The starting design is a 71-residue minibinder with three helices, set against acetolactate synthase from Rhodobacterales.

Target sequence: MPIATTWRSTALALLCAAPALAEDAGLIALPSGREVAFHDVIWGEPGPTGLTLRFRFIEPELERALETMNYDEQESDMAYLCETYALDRIASSGPQPSQVVISISDRPVEFGTADPEAVQVFEAYSPEADGCVWEGF

Starting binder: DKELEKIAKIVRILTFIPIELLLELFKKGKITPREVKIYFFEFFRKYQKYLSQSFWEDAYNELRRKVKELQ

Computed backbone of the complex, before any changes:
Amino acid sequence: MPIATTWRSTALALLCAAPALAEDAGLIALPSGREVAFHDVIWGEPGPTGLTLRFRFIEPELERALETMNYDEQESDMAYLCETYALDRIASSGPQPSQVVISISDRPVEFGTADPEAVQVFEAYSPEADGCVWEGF
Amino acid sequence: DKELEKIAKIVRILTFIPIELLLELFKKGKITPREVKIYFFEFFRKYQKYLSQSFWEDAYNELRRKVKELQ
């Protein structure tokens, strides 16, 4: 009896695609010792600075962290996210942004709305081949 | 419409006016570029909940652009 009905392998192979699990599941440890979780990426419309790509993270205890944190620590943490998380994800596909925004919120916020309950921080960078350049004043 | 006027007033008070004040202080040599950034984010931390982050990002980028033009 010719049994050419081994269809099991084709369907199960598609479920072994766990490429996204490592990027979406884990906490990211920051230089300050804080931890954040990746939330999403927002592709912005082109603006005065060109195309902006926003990487958004969640830190439930953000408000408490900001009470004791100086700007140097915050800048280091934000730069770390840009250089170690965002840059690798830009080069993999799509149009190249002229600006990367790193944003951390204590809760999910609908993009484009004001949320009176949320605490947020952000910083903007120019992505380059060897790092995220903070375009200072 | 009264709601549009209220929103426009909030945007003006929270972004345009503080930015122009920071720029005037910078033009007069009273604060450094780093101090402009720090003062902007101190103001943002106090009032960030009243506008979406995209409004604050636009204000920040405009402030950076104007400071860069003056340097």

The structures are computed, not measured, as is every call on whether an edit strengthens, weakens or preserves binding. Residues belong to the binder unless labelled as the target's.

Helices 2 and 3 form the interface. P33, V36, K37, Y60, L63, R64 and V67 surround target F137, while F41, F44, Q53, W56, E57 and Y60 cover target F122. R34, K37 and K68 form salt bridges with target acids, and E57 pairs with target R54.

## Variant 1

The edits are F to Y at position 41, S to K at position 52 and L to E at position 63. Once they are adopted, the binder is predicted to hold the target far more loosely. No reliable docked arrangement emerges. Originally, F41 lies against target F122, loop residue S52 against target G112 and T113, and L63 against target F137. A charge beside that last ring could be costly, but the edits cannot be separated.

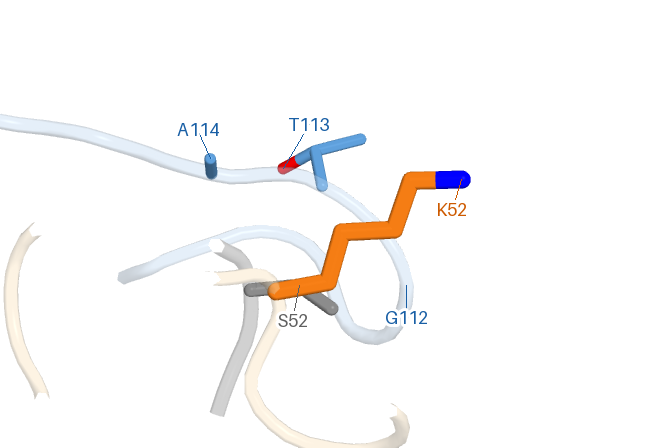
S to K at position 52 near target G112, T113 and A114, with the old side chain gray, the new one orange and target residues blue. Each close-up shows one of several predicted models, with close polar atoms joined by dashes; a bond that most other predictions lack is treated as absent in the text.

## Variant 2

Helix 2 takes K to E at position 37, E to M at position 42, F to Y at position 44 and Q to N at position 48. These leave a weaker predicted binder. K37 bridged target E75 and E123, whereas E37 puts a negative charge near the latter, a likely penalty. M42 gains contact with target Y71 and Y44 hydrogen-bonds to the backbone of target Q120, but the shorter N48 loses the bond to target A118.

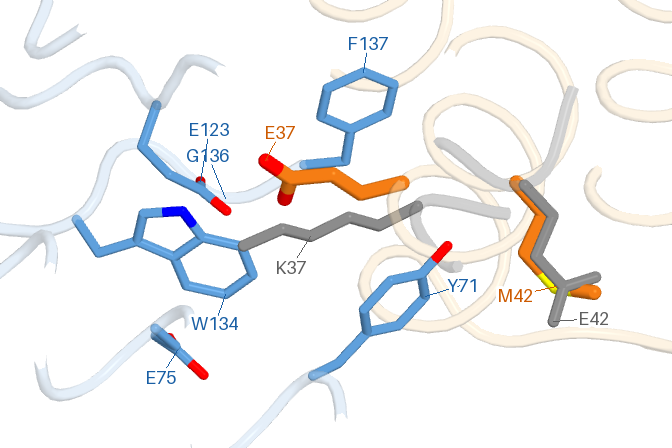
K to E at position 37 and E to M at position 42, with target Y71, E75, E123 and W134.

## Variant 3

F to L at position 44 and E to M at position 57 seem to diminish modelled affinity sharply. L44 still touches target F122 but no longer target Q120. M57, in helix 3, retains packing on target V101 and F122 but cannot pair with target R54. The lost ring and the lost polar partner may both matter.

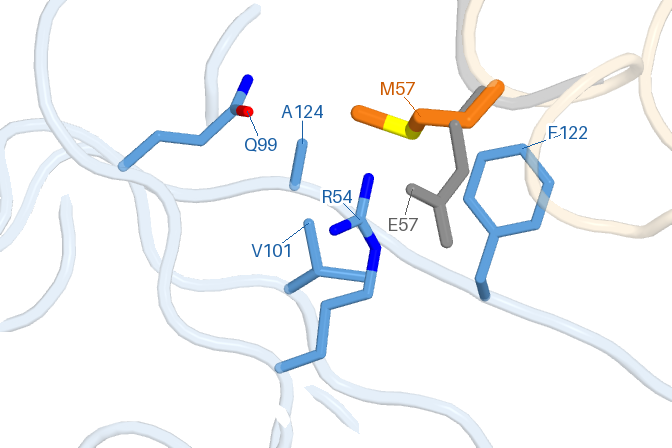
E to M at position 57, with target R54, V101 and F122.

## Variant 4

With K to L at position 37 and Q to K at position 53, binding is predicted to be much looser. The complex cannot be modelled with confidence. Leucine cannot replace the salt bridges of K37 to target E75 and E123, and lysine adds charge where Q53 bonded to target S103 and lay against target F122. Either could contribute.

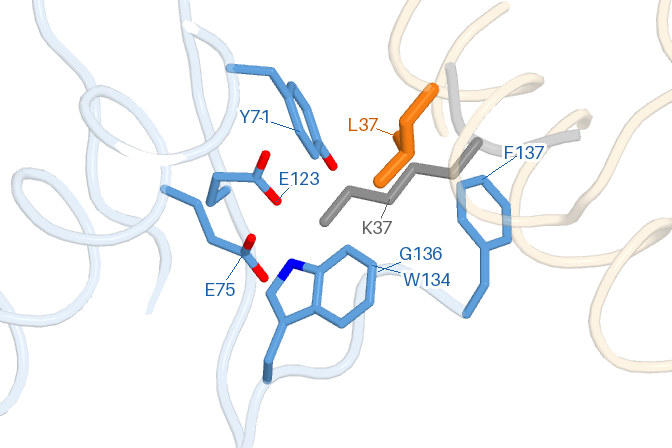
K to L at position 37, with target E75, E123, W134 and F137.

## Variant 5

F to I at position 41 and K to H at position 68 make for a stronger predicted binder. I41 gives up target F122 and only grazes target Y71. H68, late in helix 3, exchanges a salt bridge with target E135 for hydrogen bonds to the backbone of target E135 and G136, which may suit this loop. E42 also gains a bond to target Y71. Both edits enter the working design.

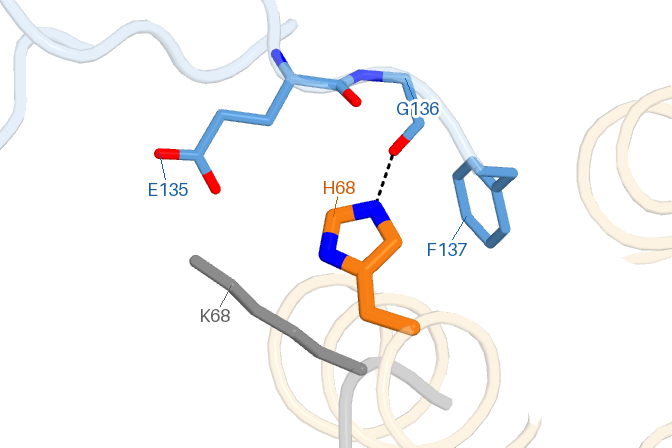
K to H at position 68, with target E135, G136 and F137.

## Variant 6

P to A at position 33, Y to H at position 60 and L to I at position 63 appear to lower computed affinity. All three still touch target F137. H60, however, replaces the tyrosine's hydrogen bond to target E123 with one to the backbone of target E135. The shorter ring may span this site less well.

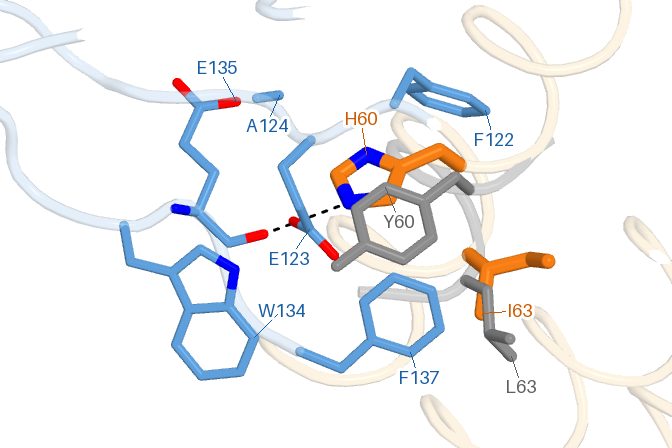
Y to H at position 60 and L to I at position 63, with target F122, E123, E135 and F137.

## Variant 7

Once K to H at position 37, F to Y at position 44 and S to P at position 52 are adopted, the binder is expected to bind more tightly. H37 gives up two salt bridges but hydrogen-bonds to target E123 and stays against target W134 and F137. Y44 keeps its ring packing and adds a bond to the backbone of target Q120. P52 still meets target G112 and T113 and may stiffen the binder's loop. All three are carried forward. Y44 also appeared in the weaker variant 2, so it does not guarantee a gain.

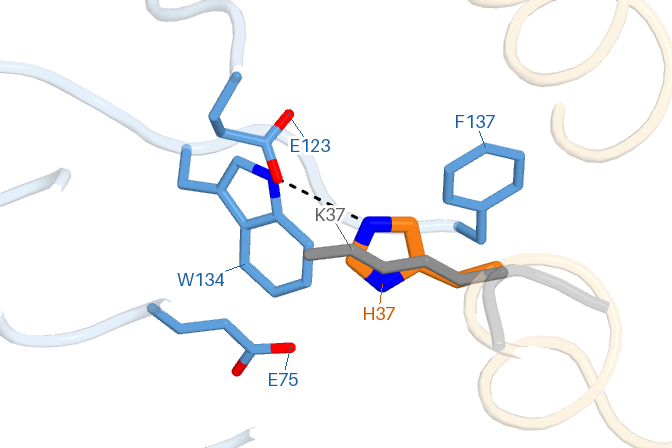
K to H at position 37, with target E75, E123, W134 and F137.

## Variant 8

K to R at position 49, E to D at position 57 and H to D at position 68 leave a far weaker predicted binder. R49 adds bonds to the backbone of target D115, P116 and A118. D57 keeps the salt bridge to target R54 but loses packing on target V101 and F122. D68 drops away from the target's terminal loop, perhaps repelled by target E135. The extra hydrogen bonds apparently do not compensate.

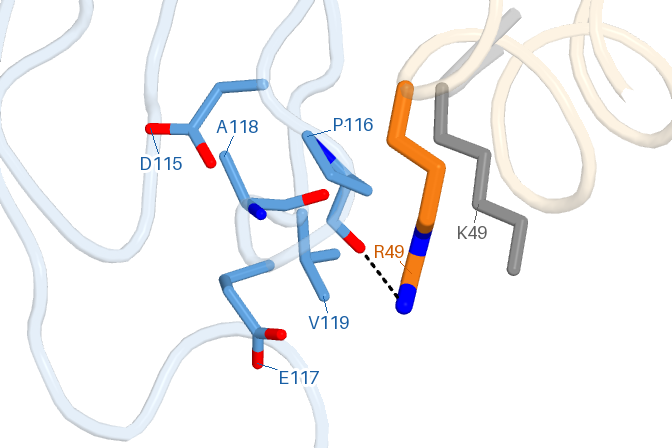
K to R at position 49, with target D115, P116 and A118.

## Variant 9

R to Y at position 34, L to I at position 51 and Y to D at position 60 seem to reduce modelled affinity. Y34 replaces salt bridges to target D72 and E75 with a hydrogen bond to the former and packing on target W134. D60 keeps target F122 but loses target E123 and F137. Position 51 stays marginal, so the other two edits are likelier causes.

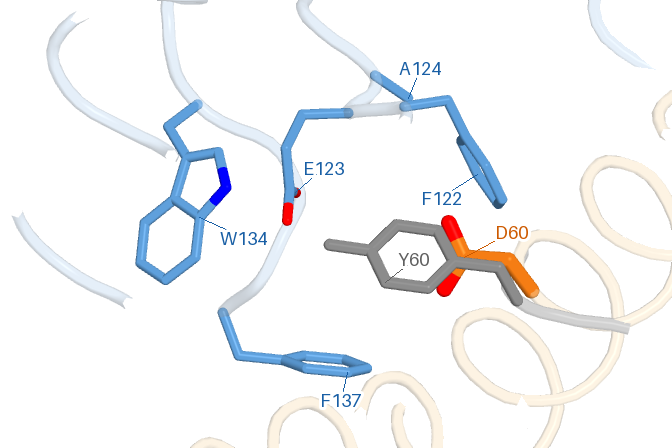
Y to D at position 60, with target F122, E123 and F137.

## Variant 10

With E to W at position 42 and L to F at position 51, the binder is predicted to bind more loosely. E42 packed on and hydrogen-bonded to target Y71, which the bulky W42 merely brushes. F51, like the leucine, hardly reaches target A114. The larger rings bring no new packing of their own.

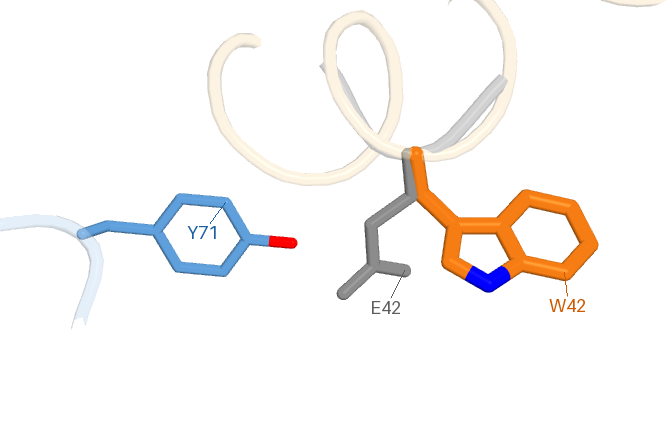
E to W at position 42, with target Y71.

## Variant 11

P to L at position 18, E to Q at position 35 and N to F at position 61 give a stronger predicted binder. Positions 18 and 35 make no lasting target contact before or after. F61 trades a hydrogen bond to target Q99 for packing on target Q99, V101 and A124. Covering this largely nonpolar strand surface plausibly explains the gain, though the other edits could act through the fold. The working design takes all three.

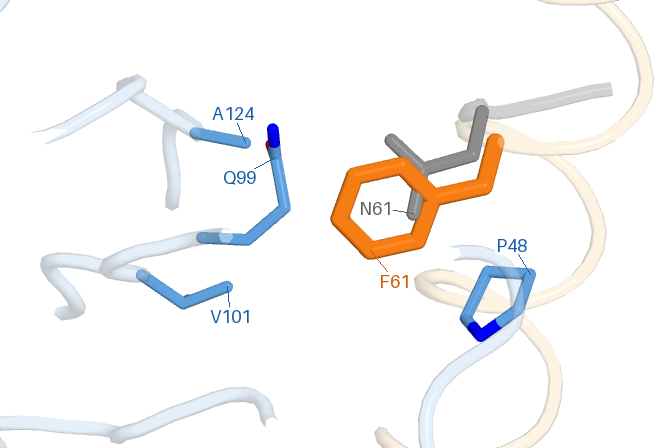
N to F at position 61, with target P48, Q99, V101 and A124.

## Variant 12

Q to L at position 53 and R to K at position 64 seem to leave computed affinity about intact. L53 shifts from target F111 and Q120 to target F122. K64 loses the bond to target Q99, finds the backbone of target E135 and stays on target F137. The exchanges may balance out, and the working design is unchanged.

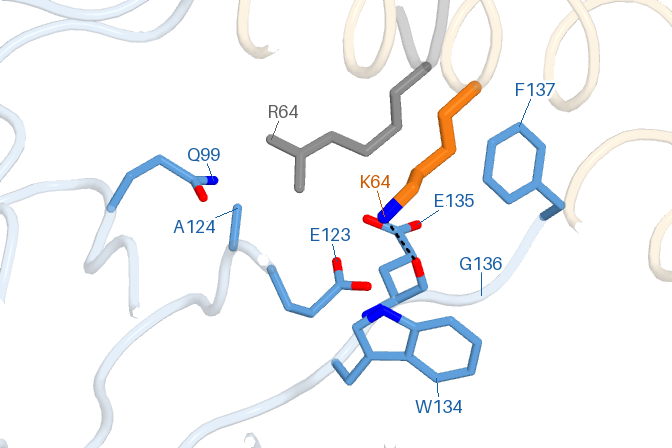
R to K at position 64, with target Q99, E135, G136 and F137.

## Variant 13

After R to H at position 34, H to M at position 37 and Y to M at position 44, predicted binding is looser. H34 touches target W134 but loses both salt bridges. The methionines keep packing on target F137 and F122, respectively, without the hydrogen bonds to target E123 and Q120. Nonpolar contact alone seems a poor substitute here.

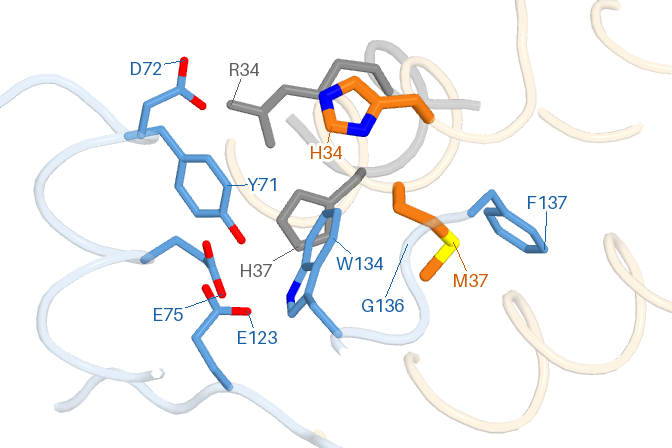
R to H at position 34 and H to M at position 37, with target D72, E75, E123, W134 and F137.

## Variant 14

R to M at position 45, K to I at position 49 and Y to T at position 60 leave a much weaker predicted binder. M45 loses the packing on target Y71 and the bond to target Q74, while I49 stays on target P116. T60 touches target F122 and F137 but no longer target E123 or A124. Two positions thus lose polar anchors together, which may explain the size of the drop.

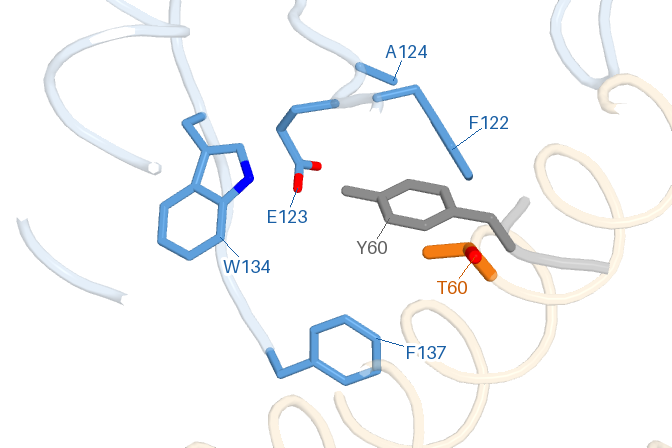
Y to T at position 60, with target F122, E123, A124 and F137.

## Variant 15

R to V at position 64 and V to I at position 67 appear to diminish modelled affinity. Both residues remain on target F137, but V64 cannot make the arginine's hydrogen bond to target Q99. Variant 12 lost that bond without a net cost, so a long polar side chain may matter more than its exact partner.

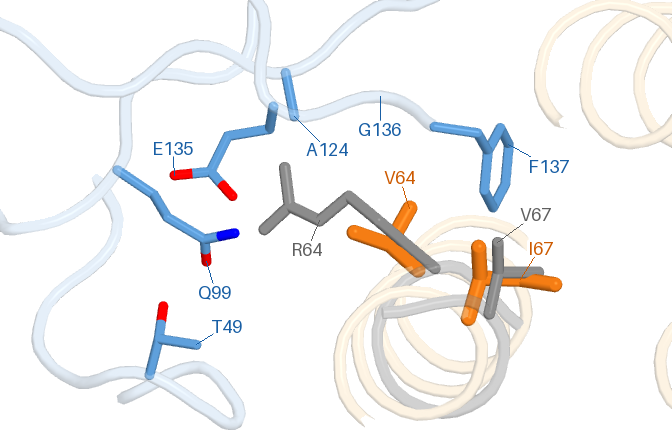
R to V at position 64 and V to I at position 67, with target Q99 and F137.

## Variant 16

With Y to R at position 44 and R to K at position 45, the binder is expected to bind more loosely. R44 preserves the backbone bond to target Q120 and the contact with target F122, but no longer packs on target Q120. K45 loses the bond to target Q74 and only skims target Y71. Shape and reach seem to count beyond charge.

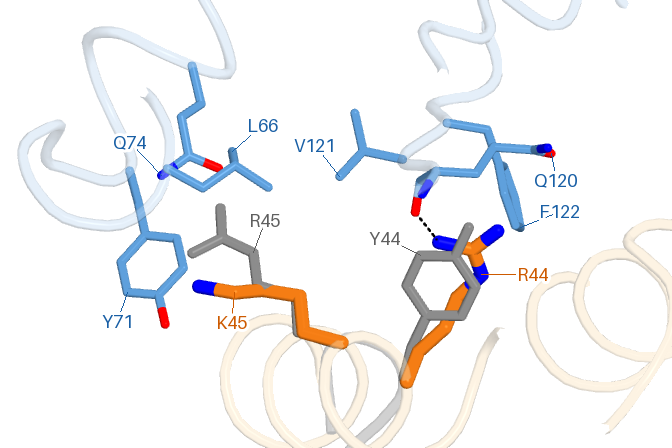
Y to R at position 44 and R to K at position 45, with target Y71, Q74, Q120 and F122.

## Variant 17

H to R at position 37 and L to F at position 63 yield a weaker predicted binder. R37 restores salt bridges to target E75 and E123, and F63 still meets target F137. These contacts do not explain the decline, although packing on target Y71, V101 and F111 is lost elsewhere.

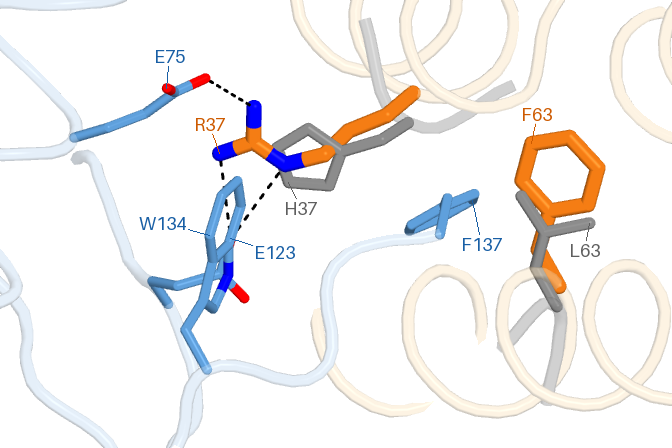
H to R at position 37 and L to F at position 63, with target E75, E123, W134 and F137.

## Variant 18

Y to S at position 44 and L to F at position 51 seem to cut computed affinity severely. The small S44 loses hold of target Q120 and F122, while F51 remains peripheral. F51 also featured in the milder decline of variant 10, which points toward the missing tyrosine.

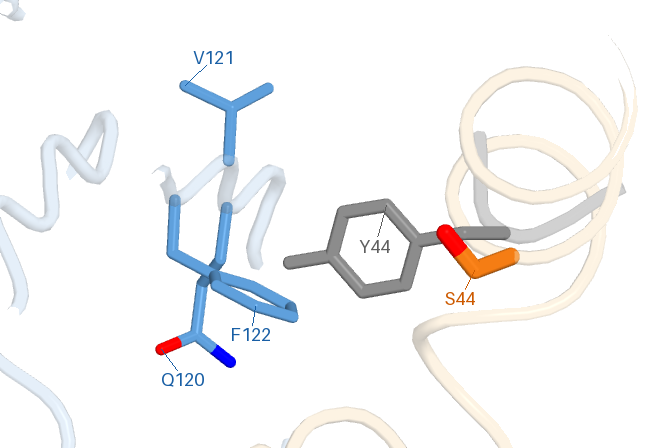
Y to S at position 44, with target Q120, V121 and F122.

## Variant 19

The edits are L to F at position 4, I to L at position 41, Q to A at position 48 and E to Q at position 57. Once they are adopted, the binder is predicted to bind more tightly. In helix 1, F4 packs on target A114 and P116, where leucine barely reached the proline. L41 stays on target Y71, and A48 gives up target Q120. Q57 loses target V101 and turns the salt bridge to target R54 into a hydrogen bond, while staying on target F111 and F122. Q53 gains a backbone bond to target F111. Better coverage of that target loop may outweigh the losses, and all four edits are kept.

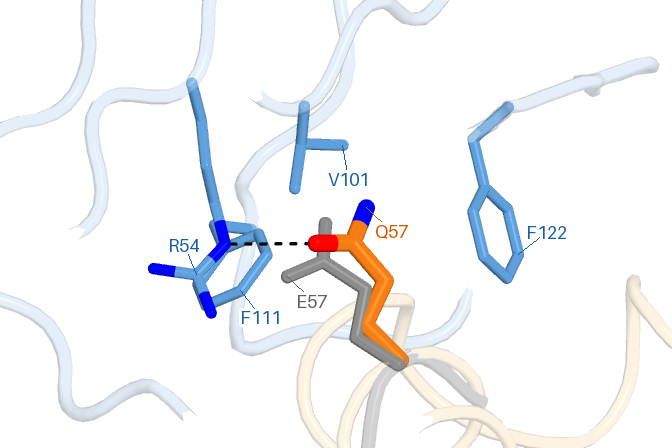
E to Q at position 57, with target R54, V101, F111 and F122.

## The resulting design

Variant 19 is the best overall, with a confidently modelled interface and far stronger predicted binding than the start.

Final binder: DKEFEKIAKIVRILTFILIELLLELFKKGKITPRQVHIYFLEFYRKYAKYLPQSFWQDAYFELRRKVHELQ

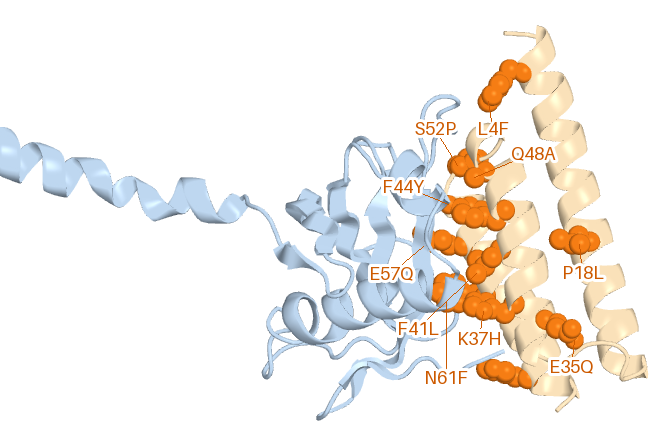
The whole final complex, with the target pale blue, the binder pale orange and side chains that differ from the start as orange spheres.

## What this target wants

Every variant combines edits, so preferences at single positions are inferences. The predictions favor enclosing target F137 with P33, V36, L63 and V67, joined by H37, Y60, H68 and a long polar residue at 64. Around target F122 they favor tyrosines at 44 and 60, which both pack and hydrogen-bond, and a side chain at 57 that is polar enough for target R54 and long enough to pack.

At the edges, they favor arginines at 34 and 45 for the target helix bearing D72, Q74 and E75, and an aliphatic residue at 41 against target Y71. F61 suits target V101 and A124, while F4 and P52 cover the target loop from G112 to P116.

The predictions argue against acids at 37, 63 or 68, purely nonpolar residues at 37 or 57, replacing either tyrosine with something smaller, and adding bulk at 42 or 51. They favor side chains that pair close packing with a well-placed hydrogen bond, even at the price of a salt bridge.